# Designing a minibinder against a Centruroides phosphohydrolase

The surface this binder covers is a stretch of beta sheet, partly hydrophobic and bordered by helices and charged residues. It belongs to the diphosphoinositol polyphosphate phosphohydrolase 1-like protein from Centruroides, and the sequence shown may be one domain of it. All structures and binding outcomes here are computational predictions, and none has been measured.

Target sequence: MVDYSRTFFDDGFRRRAACVCVRNEEEKEVLLVSSRKNENWWIIPGGGINLNEEPAVAATREVKEEAGVIGKLDRFLGIFENTKSCYRTFVYVLIVTEELSEWEDLKRIGRKRKWFHIKEAMEIIYKSHEKDYLKQLINSQNKL

Starting binder, 64 residues: SERERRRRERAAANEELIRGLSPEAQRKIRKLAEALATGRSVGVDTRGFSPEEQAAVEEVIRNN

This is the structural model for those sequences.
């Protein structure tokens, strides 16, 4: 059973989950969503992990709710801290296999989604700490 | 202390979990576990992990 209460690390930082959503296995394009605060701000989809909810499940749920996408949860990418806002995010790579025409945040707040080439995403992402997710994605491609 | 005891118990459980995995996976999963224990950011390159190794990553995350 999923309890929708917020969850926290032992030191009080909030637990969040997110996905870097890629178009396909080449991982050259990433999906961003517009911010609720300003439709011209582009961010990585993600949100709080509910009580009794696994981070991977939360990441998948959040991208479906916020970006209207479903896909293969391909791998764990890391855990990243936003010290100023006091949260840490479990970040995964999701390979998108379906883009829904209607989804929760489209209906609720008119949230937009858009594909960006990864170089463009690195420049346009509004939240600077989310650029670290993209840096890790690049580092994990083709490294052997 | 209670915090210190729980930290040692988590570390022991994590070591048992990864015992049969490849040396590379063990190294990476220990790095993740250490970062979780100390509240640090960490990137982990898990490309190519077996299903067992991927499950171990998720179990370490669940334990912390």
């Amino acid at each position: 059973m999923v309890d929708y209460s917020r969850t926290f690390f032992d030191d009080g930082f909030r637990r969040r989950a997110a996905c870097v959503c890629v178009r396909n296995e080449e991982e050259k394009e990433v999906l961003l969503v517009s911010s609720r605060k300003n439709e011209n701000w582009w961010i990585i989809p993600g949100g709080g992990i509910n009580l009794n909810e696994e981070p991977a499940v939360a990441a998948t749920r959040e991208v479906k709710e916020e970006a209207g996408v479903i896909g293969k949860l391909d791998r764990f990418l890391g855990i990243f801290e936003n010290t100023k806002s006091c949260y840490r995010t479990f970040v995964y790579v999701l390979i998108v296999t379906e883009e829904l025409s209607e989804w929760e945040d489209l209906k609720r707040i008119g949230r937009k989604r858009k594909w960006f080439h990864i170089k463009e995403a690195m420049e346009i992402i509004y939240k600077s700490h989310e650029k670290d997710y993209l840096k890790q994605l690049i580092n994990s491609q083709n490294k052997l | 202390s209670e915090r210190e005891r729980r930290r040692r118990e988590r570390a022991a459980a994590n070591e048992e979990l990864i015992r049969g995995l490849s040396p590379e996976a063990q190294r990476k999963i220990r790095k993740l576990a250490e970062a979780l224990a100390t509240g640090r950011s960490v990137g982990v390159d898990t490309r190519g992990f077996s299903p067992e190794e991927q499950a171990a990553v998720e179990e370490v995350i669940r334990n912390n």

The binder's second and third helices face the sheet around target F76, I79 and F90, while the loop between them runs alongside target residues 76 to 81. Every replacement is in the binder, and each design is made from and compared with the best design so far, initially the starting sequence.

## Design 1: L32K

What happens when L32, in helix 2, becomes lysine?

Result: Predicted binding is much weaker. Binder L32 packs against target F76, but with lysine the binder has no reliable placement. A charged side chain is probably costly to bury beside an aromatic ring. Leucine stays.

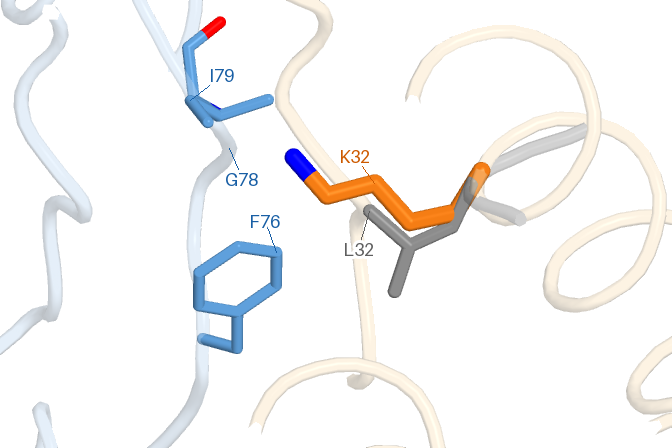
L32K, overlaid on the earlier pose near target F76, G78 and I79, with the old side chain gray, the new one orange and target residues blue. These views use one predicted model apiece and draw its polar contacts as dashes; the discussion ignores those that don't recur across predictions.

## Design 2: L36I, T46I, R47I and R62F

How do three isoleucines and a phenylalanine fare together?

Result: The calculation strongly disfavors them, and the binding arrangement becomes uncertain. In the starting design, L36 packs against target I79 and F90, and T46 hydrogen-bonds to the backbone of target F76. Binder R47 and R62 form salt bridges with target E27 and E54, respectively. The new side chains cannot supply those polar interactions, which may explain the drop, though no replacement is isolated.

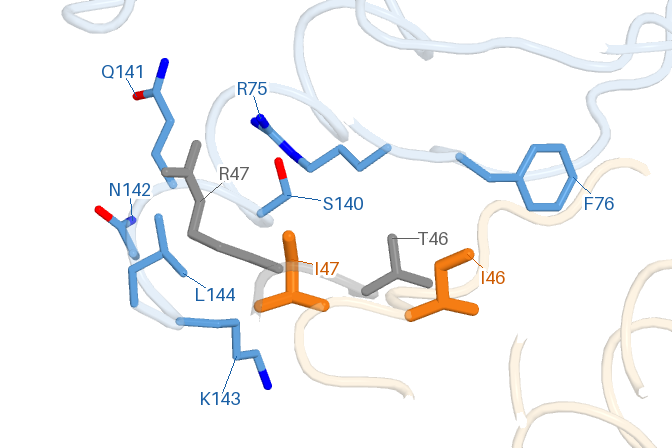
R47I and T46I near target R75, F76 and S140 to L144.

## Design 3: S41N, G43Y, R47D and R62H

What follows from three loop replacements and one in helix 3?

Result: This design ranks far lower, with no dependable model of the complex. Binder S41 normally hydrogen-bonds to the backbone of target E81, and G43 lies close to the sheet. Aspartate at 47 would put a negative charge where arginine pairs with target E27. That repulsion is plausible, but any of the four replacements could contribute.

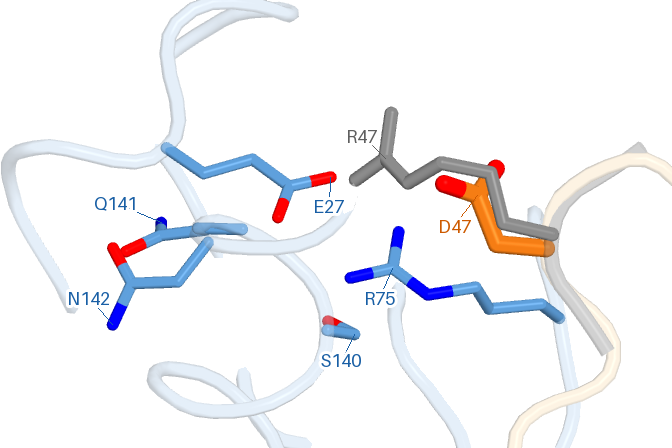
R47D near target E27, R75 and S140 to N142.

## Design 4: V42L

How does leucine compare with valine at loop position 42?

Result: Predicted binding is stronger, and V42L is carried forward. Both residues make a backbone-to-backbone hydrogen bond with target I79, so the contacts do not explain the gain. Leucine, longer and unbranched at its beta carbon, may help the loop settle against the strand.

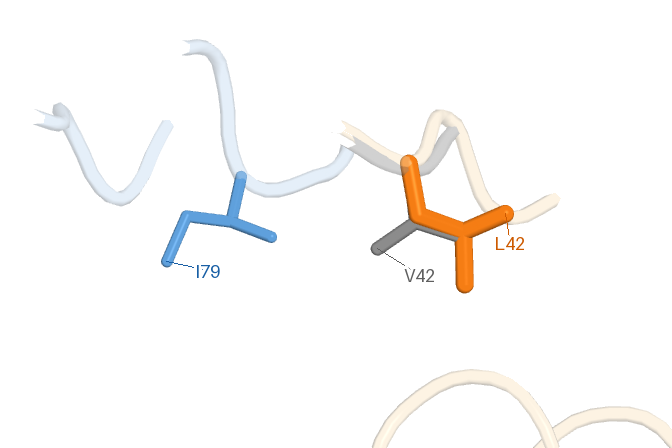
V42L beside target I79.

## Design 5: I61A

What does alanine do at position 61 in helix 3?

Result: The design comes out far behind in the prediction, and its placement is uncertain. Binder I61 packs against target P55, F76 and F90 at once. Alanine's methyl group probably leaves this hydrophobic hollow underfilled, so isoleucine is retained.

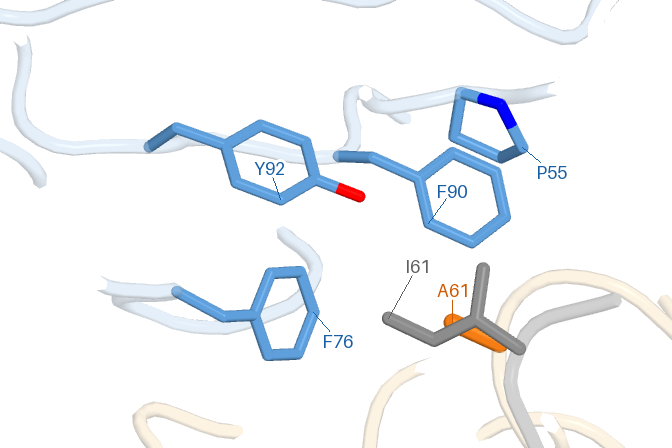
I61A among target P55, F76, F90 and Y92.

## Design 6: G39E, T46D, R47K and E58R

How does the binder respond to this rearrangement of charges?

Result: It is expected to be a much weaker binder, and no convincing complex emerges. The replacements affect G39, whose backbone hydrogen-bonds to target R88, and E58, which hydrogen-bonds to and packs against target Y92. They also alter the T46 and R47 contact points, where lysine keeps arginine's charge but has less reach. Their separate effects are unknown.

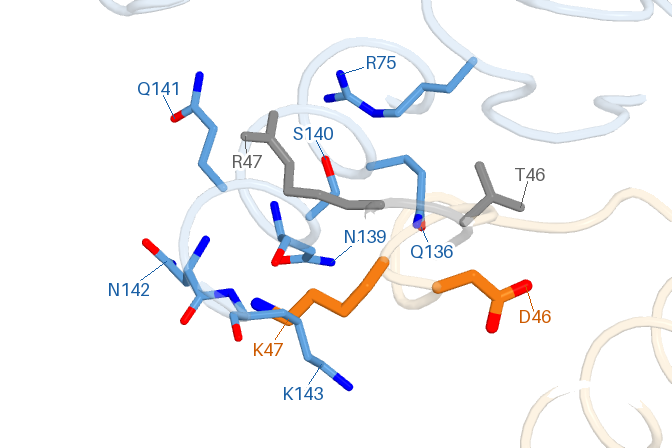
R47K and T46D, overlaid on the earlier pose near target R75, Q136 and N139 to K143.

## Design 7: E24D, Q54H, E58H and N64A

What comes of two histidines in helix 3, an aspartate in helix 2 and a terminal alanine?

Result: The calculation favors this design, and all four replacements are carried forward. Binder Q54 only grazes target D74, whereas H54 packs against target R75. Binder H58 trades the glutamate's contacts with target Y92 for packing and a hydrogen bond with target E54. Meanwhile, binder R47 loses its hydrogen bond to the backbone of target S140 and gains packing against target L144.

Histidine offers both a flat face and hydrogen-bonding groups, which may suit this charged rim. Neither D24 nor A64 touches the target consistently, but no single replacement can be credited.

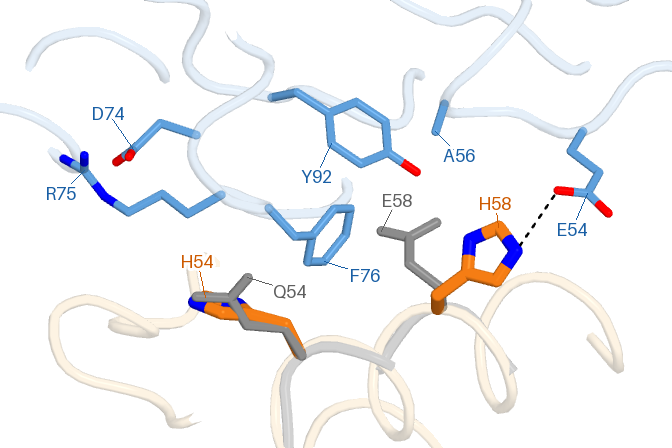
E58H and Q54H near target E54, A56, D74, R75, F76 and Y92.

## Design 8: L42M, V44G, R47L and I61V

Where does this set of uncharged replacements rank?

Result: It ranks far below the best design so far and lacks a reliable binding arrangement. Binder L42 and V44 pair through their backbones with target I79 and L77, and glycine could make that segment too flexible. Leucine at 47 cannot form the salt bridge, while valine at 61 offers less packing surface. These possible costs cannot be separated.

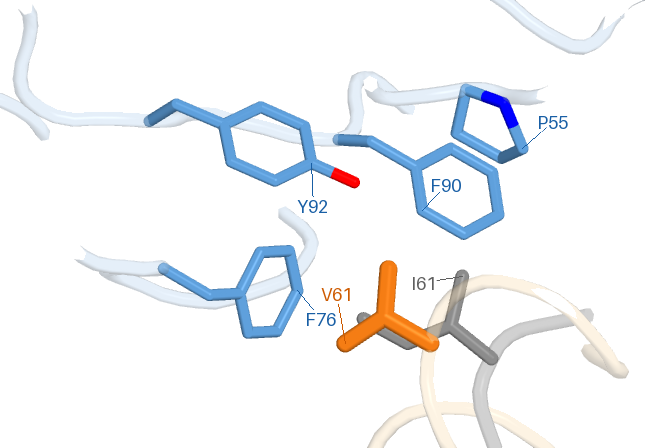
I61V among target P55, F76, F90 and Y92.

## Design 9: V44M

What changes with methionine at loop position 44?

Result: Predicted binding is about the same. M44 keeps the backbone hydrogen bond with target L77 and adds packing against target F76, but binder L36 loses its packing against target I79. The gain and loss may offset each other. Valine stays.

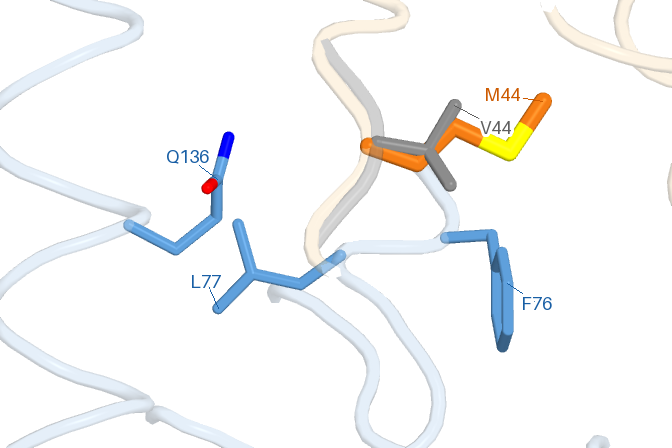
V44M near target F76, L77 and Q136.

## Design 10: G39Y

How does tyrosine fare at loop position 39?

Result: It is strongly disfavored by the calculation, which cannot place the binder with confidence. Binder G39 contacts target R88 through a backbone hydrogen bond. Glycine may allow a turn or close approach that larger residues hinder, an inference also consistent with the design containing G39E.

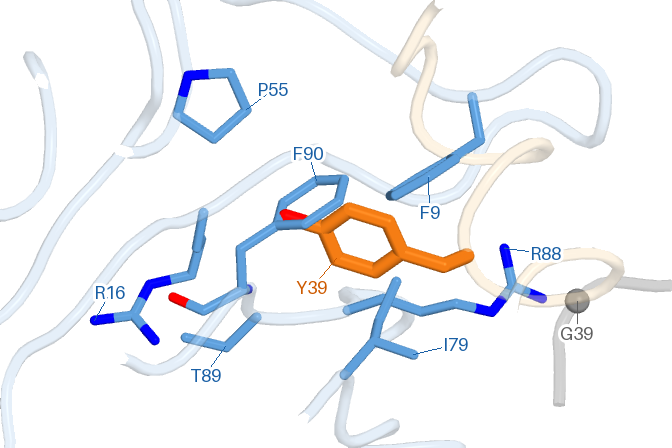
G39Y, overlaid on the earlier pose near target R16, I79, R88 and F90.

## Design 11: R7A

What is the effect of alanine at position 7 in helix 1?

Result: The design comes out roughly level in the prediction. Neither residue makes a lasting contact with the target, which probably explains why removing the charge matters so little. R7 remains.

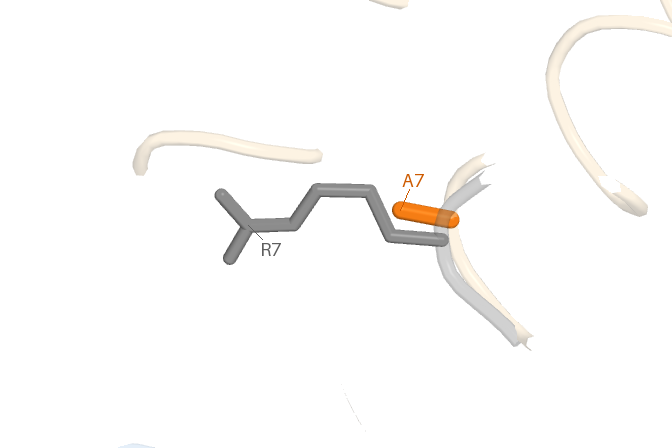
R7A, with no target residue close enough to be drawn.

## Design 12: S41I, V57L, H58F and I61V

What happens with these four hydrophobic replacements?

Result: Predicted binding is far weaker, and the model of the complex is unreliable. Isoleucine and phenylalanine lack the polar groups that S41 and H58 can offer target E81 and E54. Binder V57 and I61 both pack against target F76, so resizing them may disturb the fit. The responsible replacements remain unidentified.

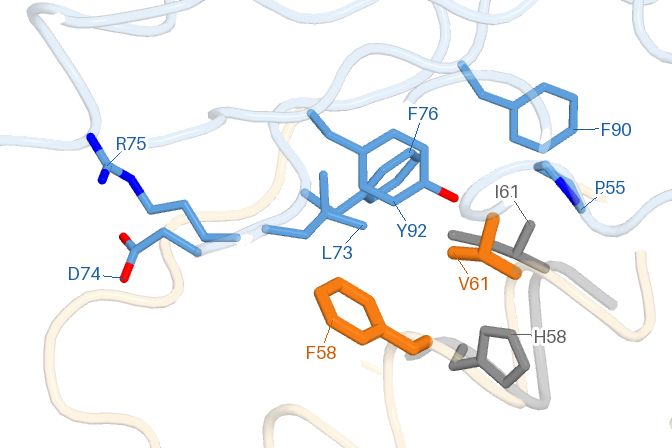
I61V and H58F near target P55, R75, F76, F90 and Y92.

## Design 13: L36F, L42W, V44Q and T46D

How do two aromatic and two polar replacements compare?

Result: This combination falls far behind in the prediction, with no settled placement on the target. Large rings at 36 and 42 could crowd the area around target I79. Glutamine and aspartate change the loop where it hydrogen-bonds to the backbones of target L77 and F76. Either pair, or both, could be costly.

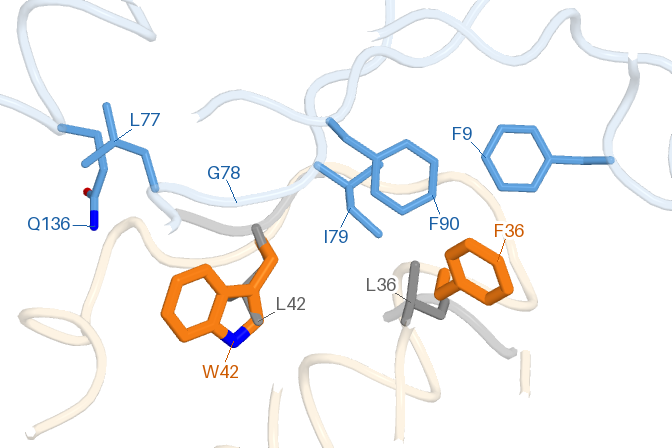
L42W and L36F near target L77, G78, I79 and F90.

## Design 14: L36Q

What does glutamine do at position 36 in helix 2?

Result: The design is expected to be a much weaker binder. Q36 still packs against target I79 but loses leucine's contact with target F90. Binder L32 gains contact with target I79, evidently without compensating. A polar amide probably suits this hydrophobic patch poorly, and leucine stays.

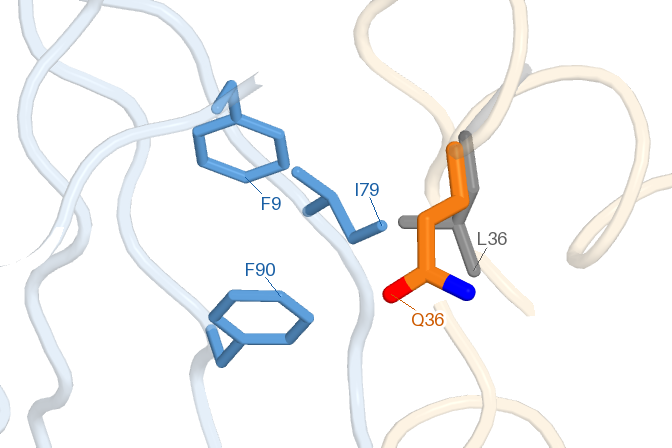
L36Q near target F9, I79 and F90.

## Design 15: R40E

What follows from reversing the charge at loop position 40?

Result: The ranking is essentially unchanged. Binder R40 only brushes target I79 and R88, and E40 brushes just I79. Such marginal contact probably leaves little for either charge to contribute. R40 is kept.

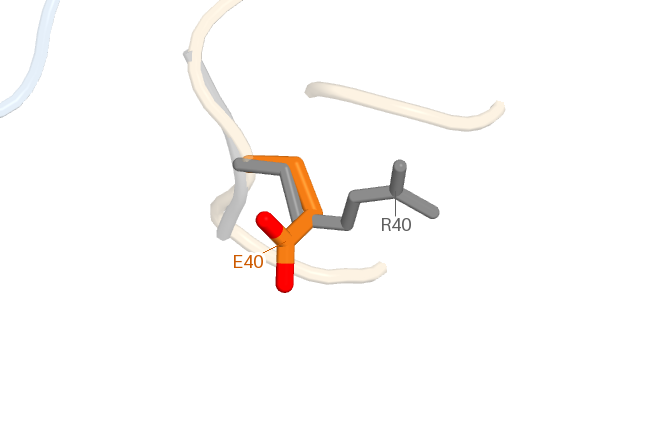
R40E, with no target residue near enough to be shown.

## Design 16: L36M, R47Q, H54E and R62H

How does this combination across two helices and the loop fare?

Result: The calculation strongly disfavors it. Binder Q47 loses arginine's salt bridge with target E27 and its packing against target R75 and L144, making only glancing contacts near the target's C-terminus. Glutamate at binder position 54 also gives up histidine's packing against target R75.

Elsewhere, M36 keeps both of leucine's packing partners, H62 adds a hydrogen bond to its packing against target E54, and binder R10 gains a salt bridge with target D10. The losses around target R75 may outweigh these gains, though no replacement is isolated.

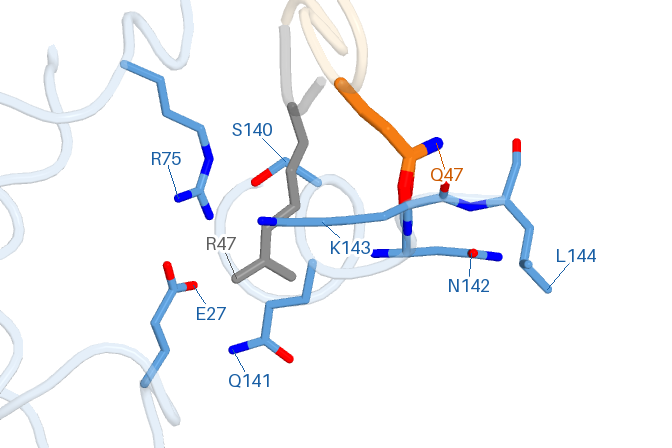
R47Q near target E27, R75 and S140 to L144.

## Design 17: G43Y

What does tyrosine at loop position 43 do on its own?

Result: Predicted binding is much weaker. Binder G43 lightly touches target L77, G78, F80 and Q136. Tyrosine packs against F80 and Q136, but binder S41 loses its hydrogen bond to the backbone of target E81. The ring may push the loop out of position, which could also contribute to the outcome of design 3.

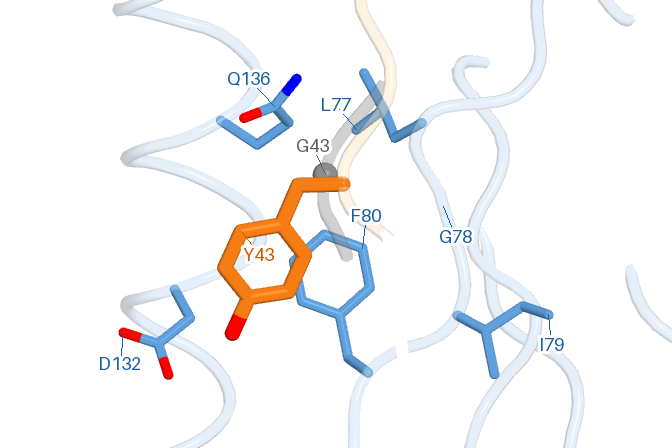
G43Y near target L77 to F80, D132 and Q136.

## The final design

The best overall is design 7, which carries E24D, V42L, Q54H, E58H and N64A. It ranks far above the starting design, and its interface is predicted with confidence.

Final sequence: SERERRRRERAAANEELIRGLSPDAQRKIRKLAEALATGRSLGVDTRGFSPEEHAAVHEVIRNA

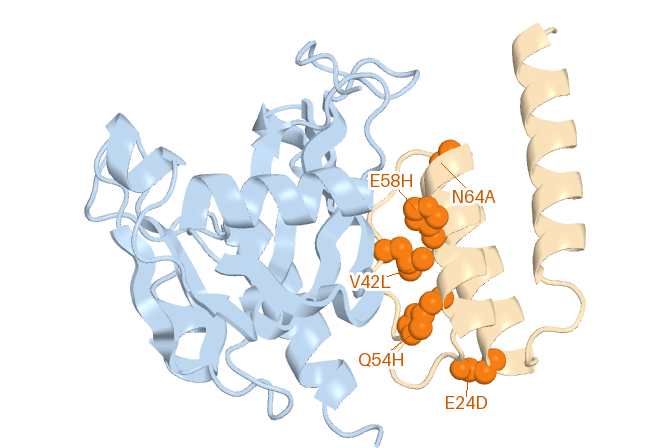
The final complex, with the target pale blue, the binder pale orange and side chains that differ from the start as orange spheres.

## What this target wants from a binder

The predictions favor a closely fitted hydrophobic center. Binder L32 and V57 cover target F76, L36 covers I79 and F90, and I61 spans P55, F76 and F90. Single replacements argue against lysine at 32, glutamine at 36 and alanine at 61.

They also favor a loop that follows the target strand, with hydrogen bonds from binder S41, L42, V44 and T46 to the backbones of target E81, I79, L77 and F76. Leucine ranks above valine at 42, while valine and methionine are comparable at 44. Keep glycine at 39 and 43 and avoid bulky rings there, even when they add contacts.

At the rim, the favored design has binder R47 pairing with target E27 despite the nearby positive charge of target R75. Binder H54 packs against that arginine, and binder H58 and R62 meet target E54. These polar choices are less certain because they are only tested in groups, although every design that replaces R47 ranks far lower. Binder positions 7 and 40 appear more tolerant, with little predicted effect from the replacements tried.